The target is a bacterial antibiotic biosynthesis monooxygenase.

Target sequence: MIVKNVVIAEFHVLKEHVETLEEGFRNSFSDTRAYSGCISIDAYLDETASTFIVVQDWESFEHYDAYLNWRIESGLFDFFDRILVGGRKGFRVRKLKKKDV

Starting nanobody, numbered sequentially along its chain: QVQLVETGGGLVQAGGSLRLSCAASGSTSSIAIMGWFRQAPGKEREFVATIESAMRVAYYADSVKGRFTISRDNGKNMVYLQMHSLKPEDTAIYYCAASRSAKDLTEEAMGYWGQGTQVTVSS

Predicted complex (target, then binder):
């Protein structure tokens, strides 16, 4: 039985910065895919809501937390404050366990 | 303490290409921004390009867009400025700069500076 630890990150991006955030994902996802515990990462854009949804699989939520902290130490939230609606409040994360239903 | 060392400057003909490198050493784990500024003789130092560490988003001065590309080496504290289609007005001392904060991308926010490398573009 494969147990997946799904992380959904939502980015409500200022309209003028949609391409800026997309560039950020394009430039950084290879690092994310190489980070300890990352199984997969994919980005999706809801154009009408100006919102990226990033769907991720991780070996554990602890691996994801280490990865996120690494990004935060590199200035991630300061970047968000410039490009997201409401600054860093435009970034939301949900950690989801697969349910056997 | 962060030290920045630029390399790759030199003399090049107009229309030519040059690649600048900047190596950061010391307490580098918290560097949030690295970039390039330049100063021509008799002029104020001006912004050229920056790249953020967190997402590696690049920003460029209008005068260099489409001709210069800033990049960062993964897992290393190296930043590069690839310059194409060089013009005599690109002649300047090019300085590598860095900041521990990504809140402000201006020259005034940069906490660390290299000694500079001369780029001379002949007509």
């Amino acid at each position: 039985m494969i147990v997946k630890n799904v992380v959904i990150a939502e980015f409500h991006v200022l309209k003028e910065h949609v391409e800026t955030l997309e560039e950020g994902f394009r430039n950084s996802f290879s690092d994310t895919r190489a980070y300890s515990g990352c199984i997969s990462i994919d980005a999706y854009l809801d154009e009408t809501a100006s919102t990226f949804i990033v769907v991720q699989d991780w070996e554990s939520f602890e691996h994801y937390d280490a990865y996120l902290n690494w990004r935060i130490e590199s200035g991630l939230f300061d970047f968000f404050d410039r490009i997201l609606v409401g600054g860093r409040k435009g970034f939301r994360v949900r950690k989801l366990k697969k349910k056997d239903v | 303490q962060v030290q920045l060392v630029e390399t790759g400057g030199g003399l090049v003909q107009a229309g030519g290409s040059l690649r600048l490198s900047c190596a950061a050493s010391g307490s580098t784990s918290s560097i949030a921004i690295m970039g390039w500024f330049r100063q021509a003789p008799g002029k104020e130092r001006e912004f050229v390009a920056t790249i953020e560490s967190a997402m590696r988003v690049a920003y460029y001065a209008d005068s260099v867009k489409g001709r210069f590309t800033i990049s960062r080496d993964n897992g290393k504290n190296m930043v590069y400025l690839q310059m194409h289609s060089l013009k005599p007005e690109d002649t300047a001392i090019y300085y590598c700069a860095a900041s521990r904060s990504a809140k402000d991308l201006t020259e005034e926010a940069m906490g660390y500076w290299g000694q500079g490398t001369q780029v001379t573009v002949s007509s």

Every structure and binding outcome here is a prediction from a modeled interface, not a measurement.

## Mutant 1: L105G

Problem: I'm tempted to drop the CDR3 edit L105G from the panel. Would that mean missing a better binder?

Solution: No, drop it; predicted binding falls below that of the template, the best design so far. Leucine rests against target R82, whereas glycine makes no lasting contact. Binder E52 also loses its salt bridge to R82, so the leucine may help position that arginine.

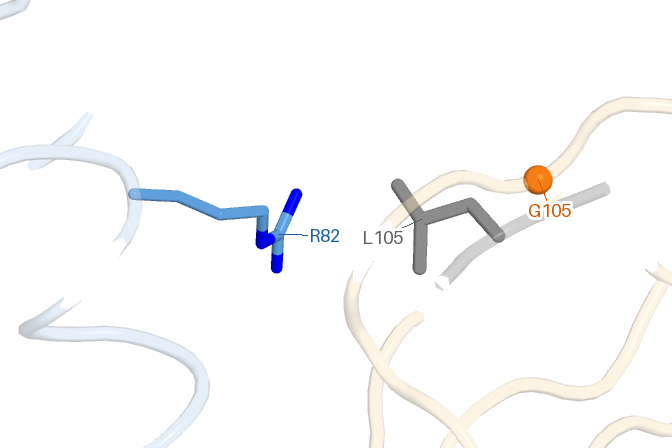
L105G beside target R82, with the old side chain gray, the new one orange and the target blue. Only one of the repeated predictions is pictured each time, with dashes for its possible hydrogen bonds; the description keeps to bonds found in a majority of the models.

## Mutant 2: E52W

Problem: Is the CDR2 mutant E52W going to bind the target worse?

Solution: Yes, it is predicted to bind worse. Glutamate touches target F79 and pairs with R82; tryptophan lies against both and D78, without the salt bridge. Binder A54 and A102 lose backbone hydrogen bonds to target R71 and R82, respectively. Despite new contacts elsewhere, the bulky ring probably unsettles the fit.

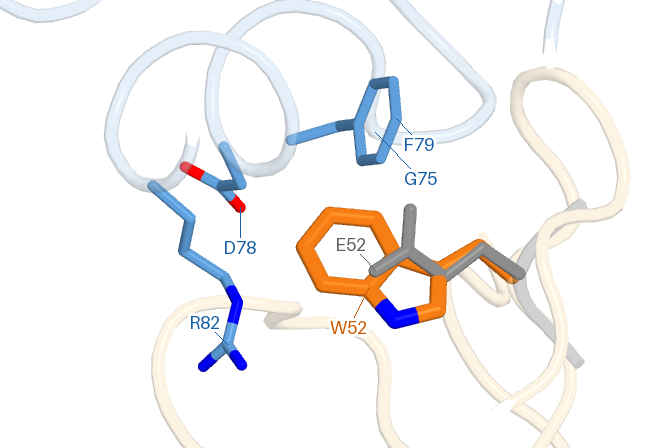
E52W with target G75, D78, F79 and R82.

## Mutant 3: S53H

Problem: Does S53H, in CDR2, bring about stronger binding than the template's?

Solution: No; predicted binding roughly matches the template, which stays. Both side chains only graze target S74. Binder K76 gains a hydrogen bond to S74, perhaps offsetting the loss of binder E52's salt bridge and one hydrogen bond from binder R56 to target N27.

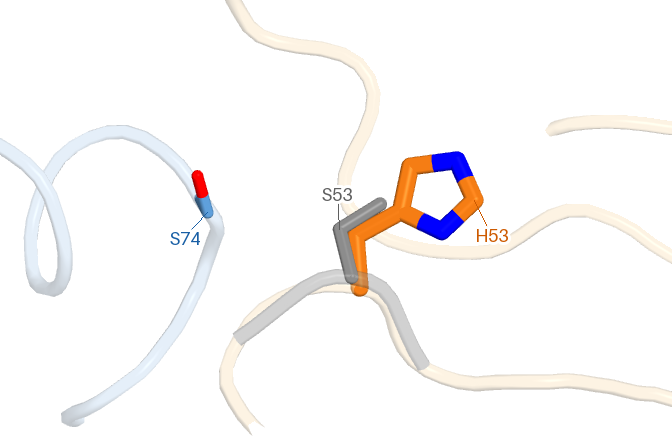
S53H beside target S74.

## Mutant 4: M55F

Problem: Would dropping the CDR2 edit M55F mean missing a better binder?

Solution: No, it is expected to bind about the same, so methionine stays. It already nestles among target G24, F25, L76 and F79, and phenylalanine additionally reaches L21, S28 and R71. Either hydrophobic side chain seems to serve this largely nonpolar patch.

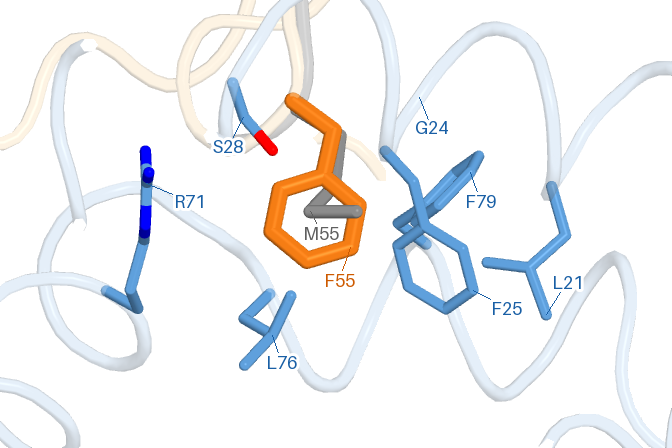
M55F among target L21, G24, F25, S28, R71, L76 and F79.

## Mutant 5: A54L and M55N

Problem: Is the mutant carrying A54L and M55N in CDR2 going to bind worse?

Solution: No, about equally in the prediction, and neither edit is kept. Asparagine gives up methionine's contacts with target F25, L76 and F79, retaining G24 and adding a backbone hydrogen bond to N27. Leucine preserves alanine's contacts and also reaches target F79. One edit may compensate for the other, but their effects cannot be separated.

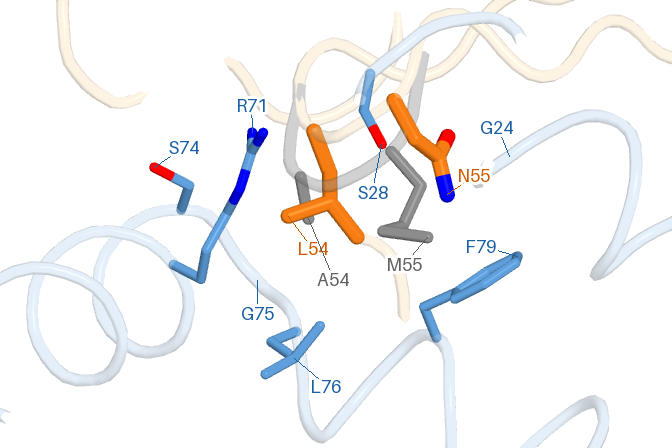
A54L and M55N with target G24, S28, R71, S74, G75, L76 and F79.

## Mutant 6: A102S

Problem: Does A102S, in CDR3, strengthen binding?

Solution: No, modeled binding weakens, and alanine stays. Serine keeps the backbone hydrogen bonds to target D78 and R82 and adds a bond to R82. However, alanine's packing against D78 disappears, as does binder E52's salt bridge. A small nonpolar side chain appears to fit better here.

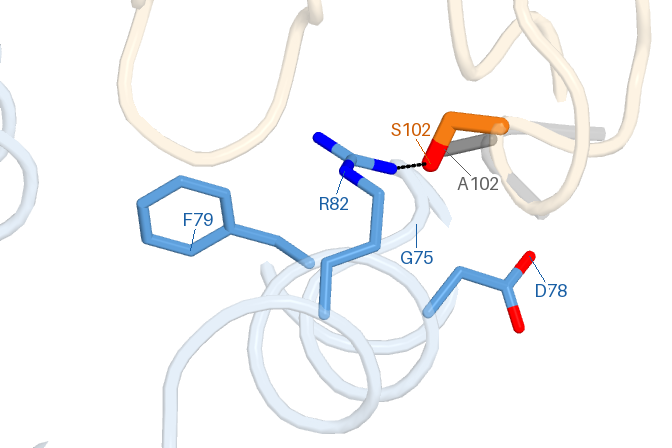
A102S with target G75, D78, F79 and R82.

## Mutant 7: K103S

Problem: I'm tempted to leave out the CDR3 edit K103S. Would I miss a better binder?

Solution: No, leave it out; predicted binding declines. Lysine lies against target D78, while serine only brushes D78 and R82, and binder E52 loses its salt bridge. Lysine's length and positive charge plausibly suit its acidic neighbor.

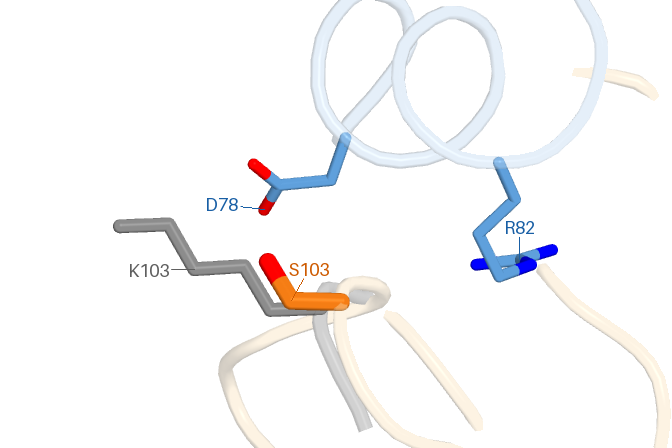
K103S beside target D78 and R82.

## Mutant 8: K103Y and L105E

Problem: Will K103Y and L105E together, both in CDR3, make binding worse?

Solution: Yes, far worse by prediction, so the template stands. The original residues lean on target D78 and R82, respectively. The mutant cannot be placed reliably on the target, so there are no new contacts to interpret, and neither edit can be blamed alone.

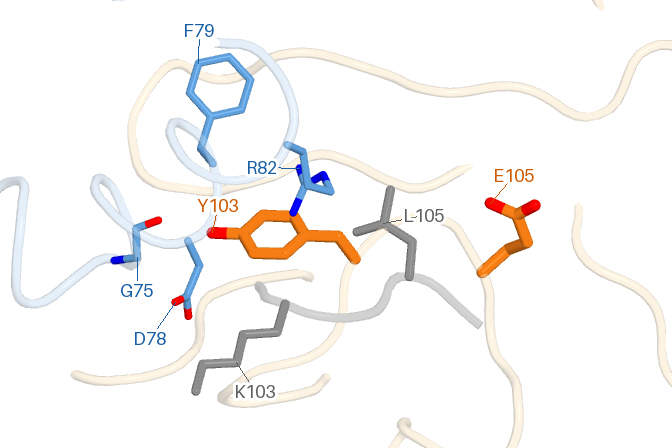
K103Y and L105E laid onto the template's pose, with target G75, D78, F79 and R82.

## Mutant 9: E52D

Problem: Does E52D, in CDR2, give stronger binding than the template's?

Solution: No, computed binding weakens, and the edit is discarded. Aspartate keeps the charge but is one carbon shorter. Glutamate's packing against target F79 and salt bridge with R82 both fade to glancing contacts, suggesting that this position needs reach.

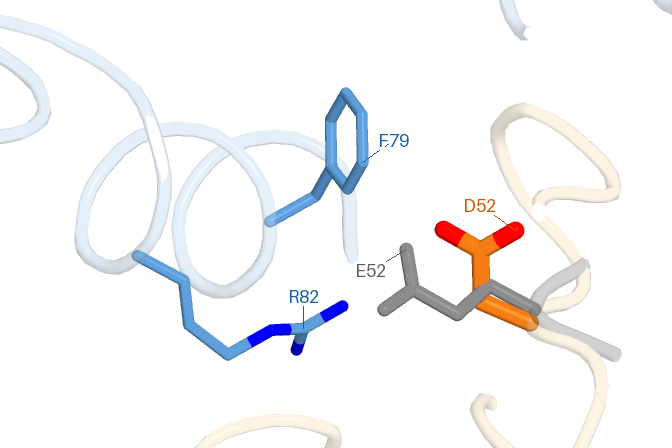
E52D beside target F79 and R82.

## Mutant 10: S30G and R56L

Problem: I'm tempted to drop the mutant combining S30G in CDR1 with R56L in CDR2. Would that mean missing a better binder?

Solution: Yes, keep it; it is predicted to bind better and becomes the template. Position 30 skims target E73 before and after. Leucine retains arginine's packing and backbone hydrogen bond with target N27, but loses a second bond to N27 and the salt bridge to D31. Binder E52's salt bridge and L105's packing, both with target R82, also go. These losses do not explain the gain, and neither edit earns the credit alone.

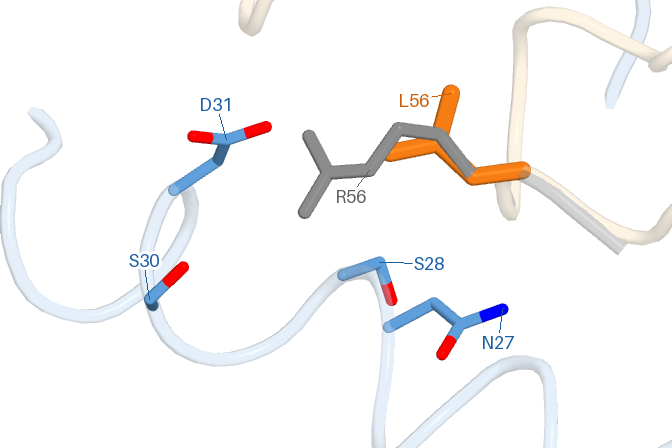
R56L with target N27, S28, S30 and D31.

## Mutant 11: A54D

Problem: Is the CDR2 mutant A54D going to bind worse?

Solution: Yes, predicted binding is far worse, so alanine remains. It sits against target S74 and L76, with its backbone bonded to R71, while the mutant finds no dependable pose. Burying a charge beside nonpolar L76 is a likely cost.

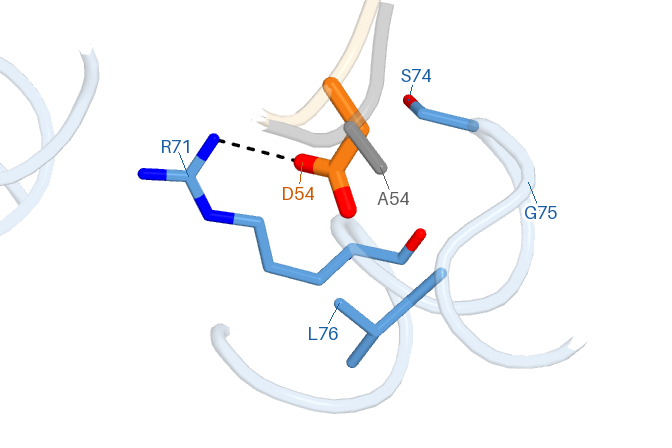
A54D with target R71, S74, G75 and L76.

## Mutant 12: L105W

Problem: Does L105W, in CDR3, bring about stronger binding?

Solution: Yes, stronger binding is predicted, and W105 joins the template. Leucine by now hardly reaches target R82, whereas tryptophan settles against it. A broad aromatic ring suits arginine's flat, positively charged end, which may outweigh the lost hydrogen bond from binder Y59 to R82.

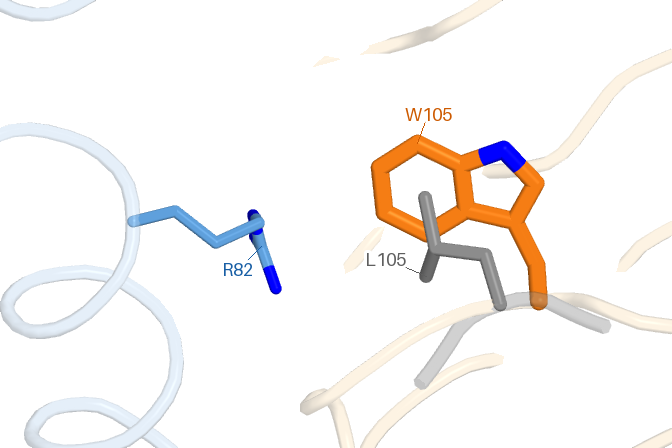
L105W beside target R82.

## Mutant 13: A102H

Problem: If I drop the CDR3 edit A102H, do I miss a better binder?

Solution: No, drop it; modeled binding declines sharply. Histidine still touches target D78 but loses alanine's backbone hydrogen bonds to D78 and R82. Binder A54 and K103 lose packing too, although binder S53 gains a bond to target S74. The ring probably needs more room than this spot offers.

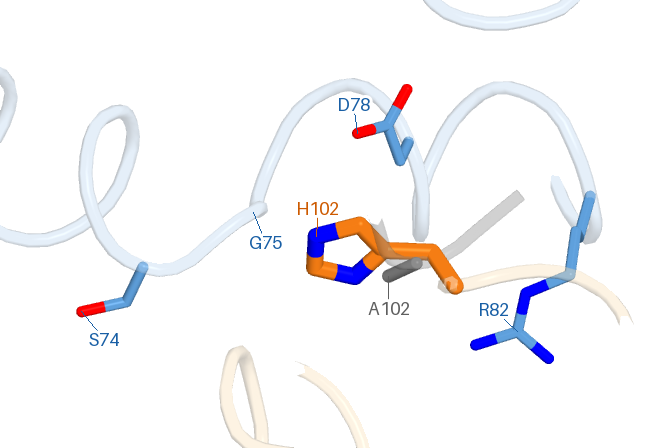
A102H with target S74, G75, D78 and R82.

## Mutant 14: S101G

Problem: Will the CDR3 mutant S101G bind the target worse?

Solution: Yes, it is expected to bind far worse, and serine stays. Both residues only graze target D78, yet binder A102 loses its backbone hydrogen bond to D78 and binder K103 its packing there. CDR2 contacts also shift, with both gains and a loss. Glycine's flexibility may loosen a loop shape that serine supports.

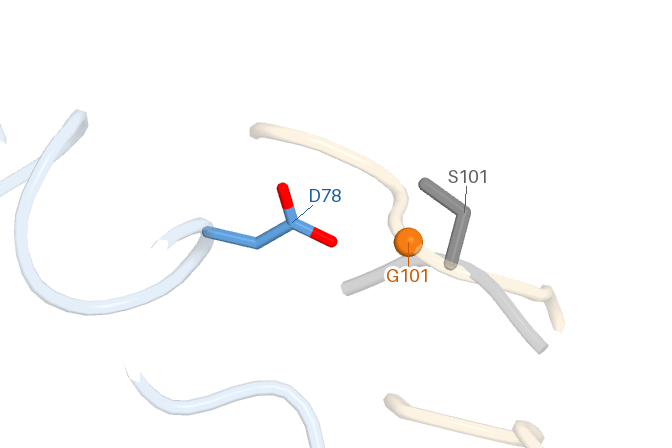
S101G beside target D78.

## Mutant 15: W105E

Problem: Does W105E, in CDR3, yield stronger binding than the template's?

Solution: No, predicted binding weakens, so tryptophan remains. Glutamate trades packing against target R82 for a salt bridge. Binder M55 and Y59 gain contacts, but A102 loses its backbone hydrogen bond to target D78. Covering this arginine seems more valuable than pairing with its charge.

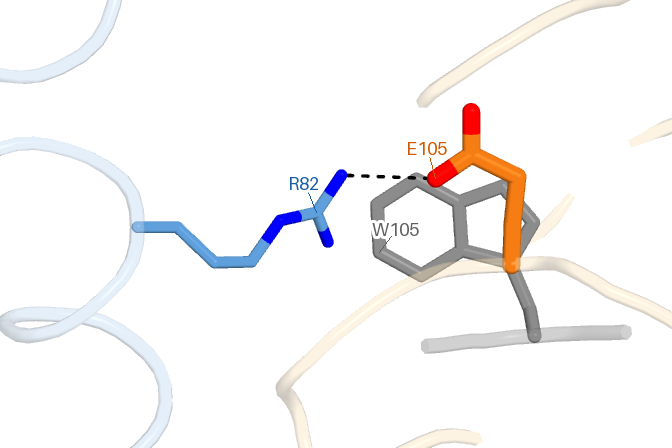
W105E beside target R82.

## Mutant 16: S29R

Problem: I'm tempted to drop the CDR1 edit S29R. Would I miss a better binder?

Solution: Yes, keep it; computed binding improves, and R29 enters the template. Serine has no stable contact with the target, while arginine forms a salt bridge with target E73. The long, positive side chain apparently extends the interface without costing other contacts.

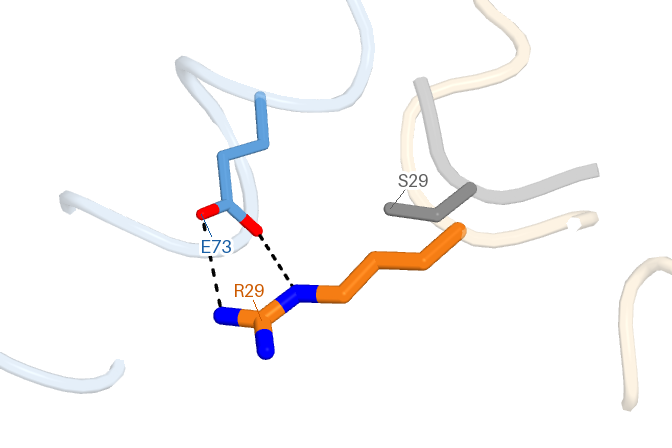
S29R beside target E73.

## Mutant 17: E52I

Problem: Is the CDR2 mutant E52I going to bind worse?

Solution: No, it is predicted to bind better, and the edit is kept. In this template, glutamate rests on target F79 without its earlier salt bridge. Isoleucine keeps that contact, probably suiting the aromatic ring better than an unpaired charge does. Binder A54 gains packing against target G75, while binder A102 loses its backbone hydrogen bond to target R82.

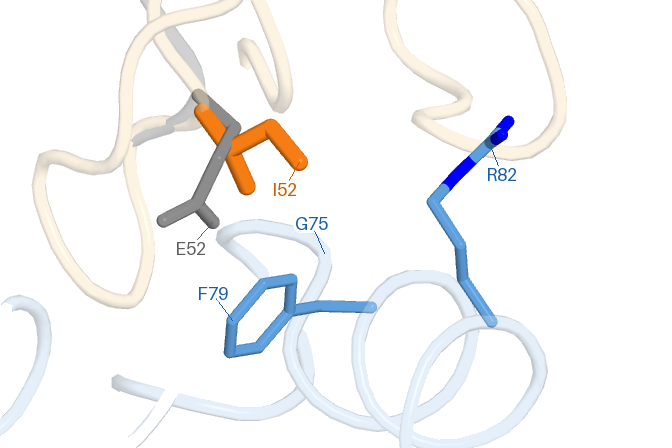
E52I with target G75, F79 and R82.

## What the predictions favor

The best design is mutant 17, carrying S29R, S30G, E52I, R56L and L105W. It is predicted to bind far better than the starting nanobody, and its interface is modeled with confidence.

Final sequence: QVQLVETGGGLVQAGGSLRLSCAASGSTRGIAIMGWFRQAPGKEREFVATIISAMLVAYYADSVKGRFTISRDNGKNMVYLQMHSLKPEDTAIYYCAASRSAKDWTEEAMGYWGQGTQVTVSS

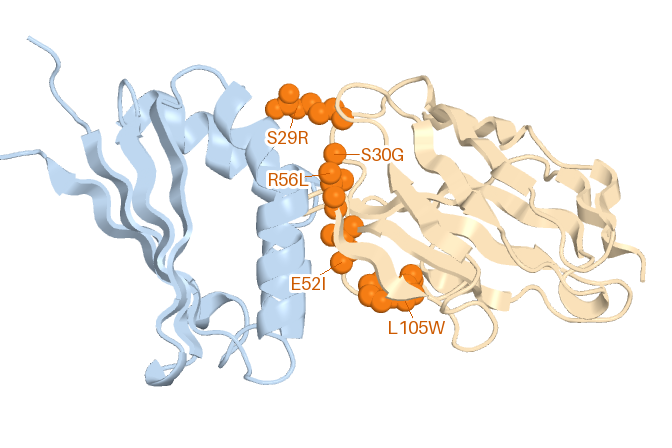
The final complex, with the target pale blue, the binder pale orange and side chains that differ from the start as orange spheres.

In CDR2, the predictions favor nonpolar side chains over the target's patch around F25, L76 and F79. Binder I52 and V57 meet F79, M55 spans the patch, and A54 fits against target S74, G75 and L76 while bonding to R71 through its backbone. Binder L56 holds target N27, though its benefit is seen only together with S30G.

In CDR3, they favor serine at 101, alanine at 102 and lysine at 103, all engaging target D78, and a large aromatic residue at 105 against target R82. Elsewhere, a long positive side chain at binder position 29 suits target E73, and framework residue N74, never edited, hydrogen-bonds to target D31.

On the binder, the predictions argue against glycine at 101 or 105, serine or histidine at 102, serine at 103, and either a very bulky or a short acidic residue at 52. Negative charge also fares poorly at 54, and at 105 even when it forms a salt bridge.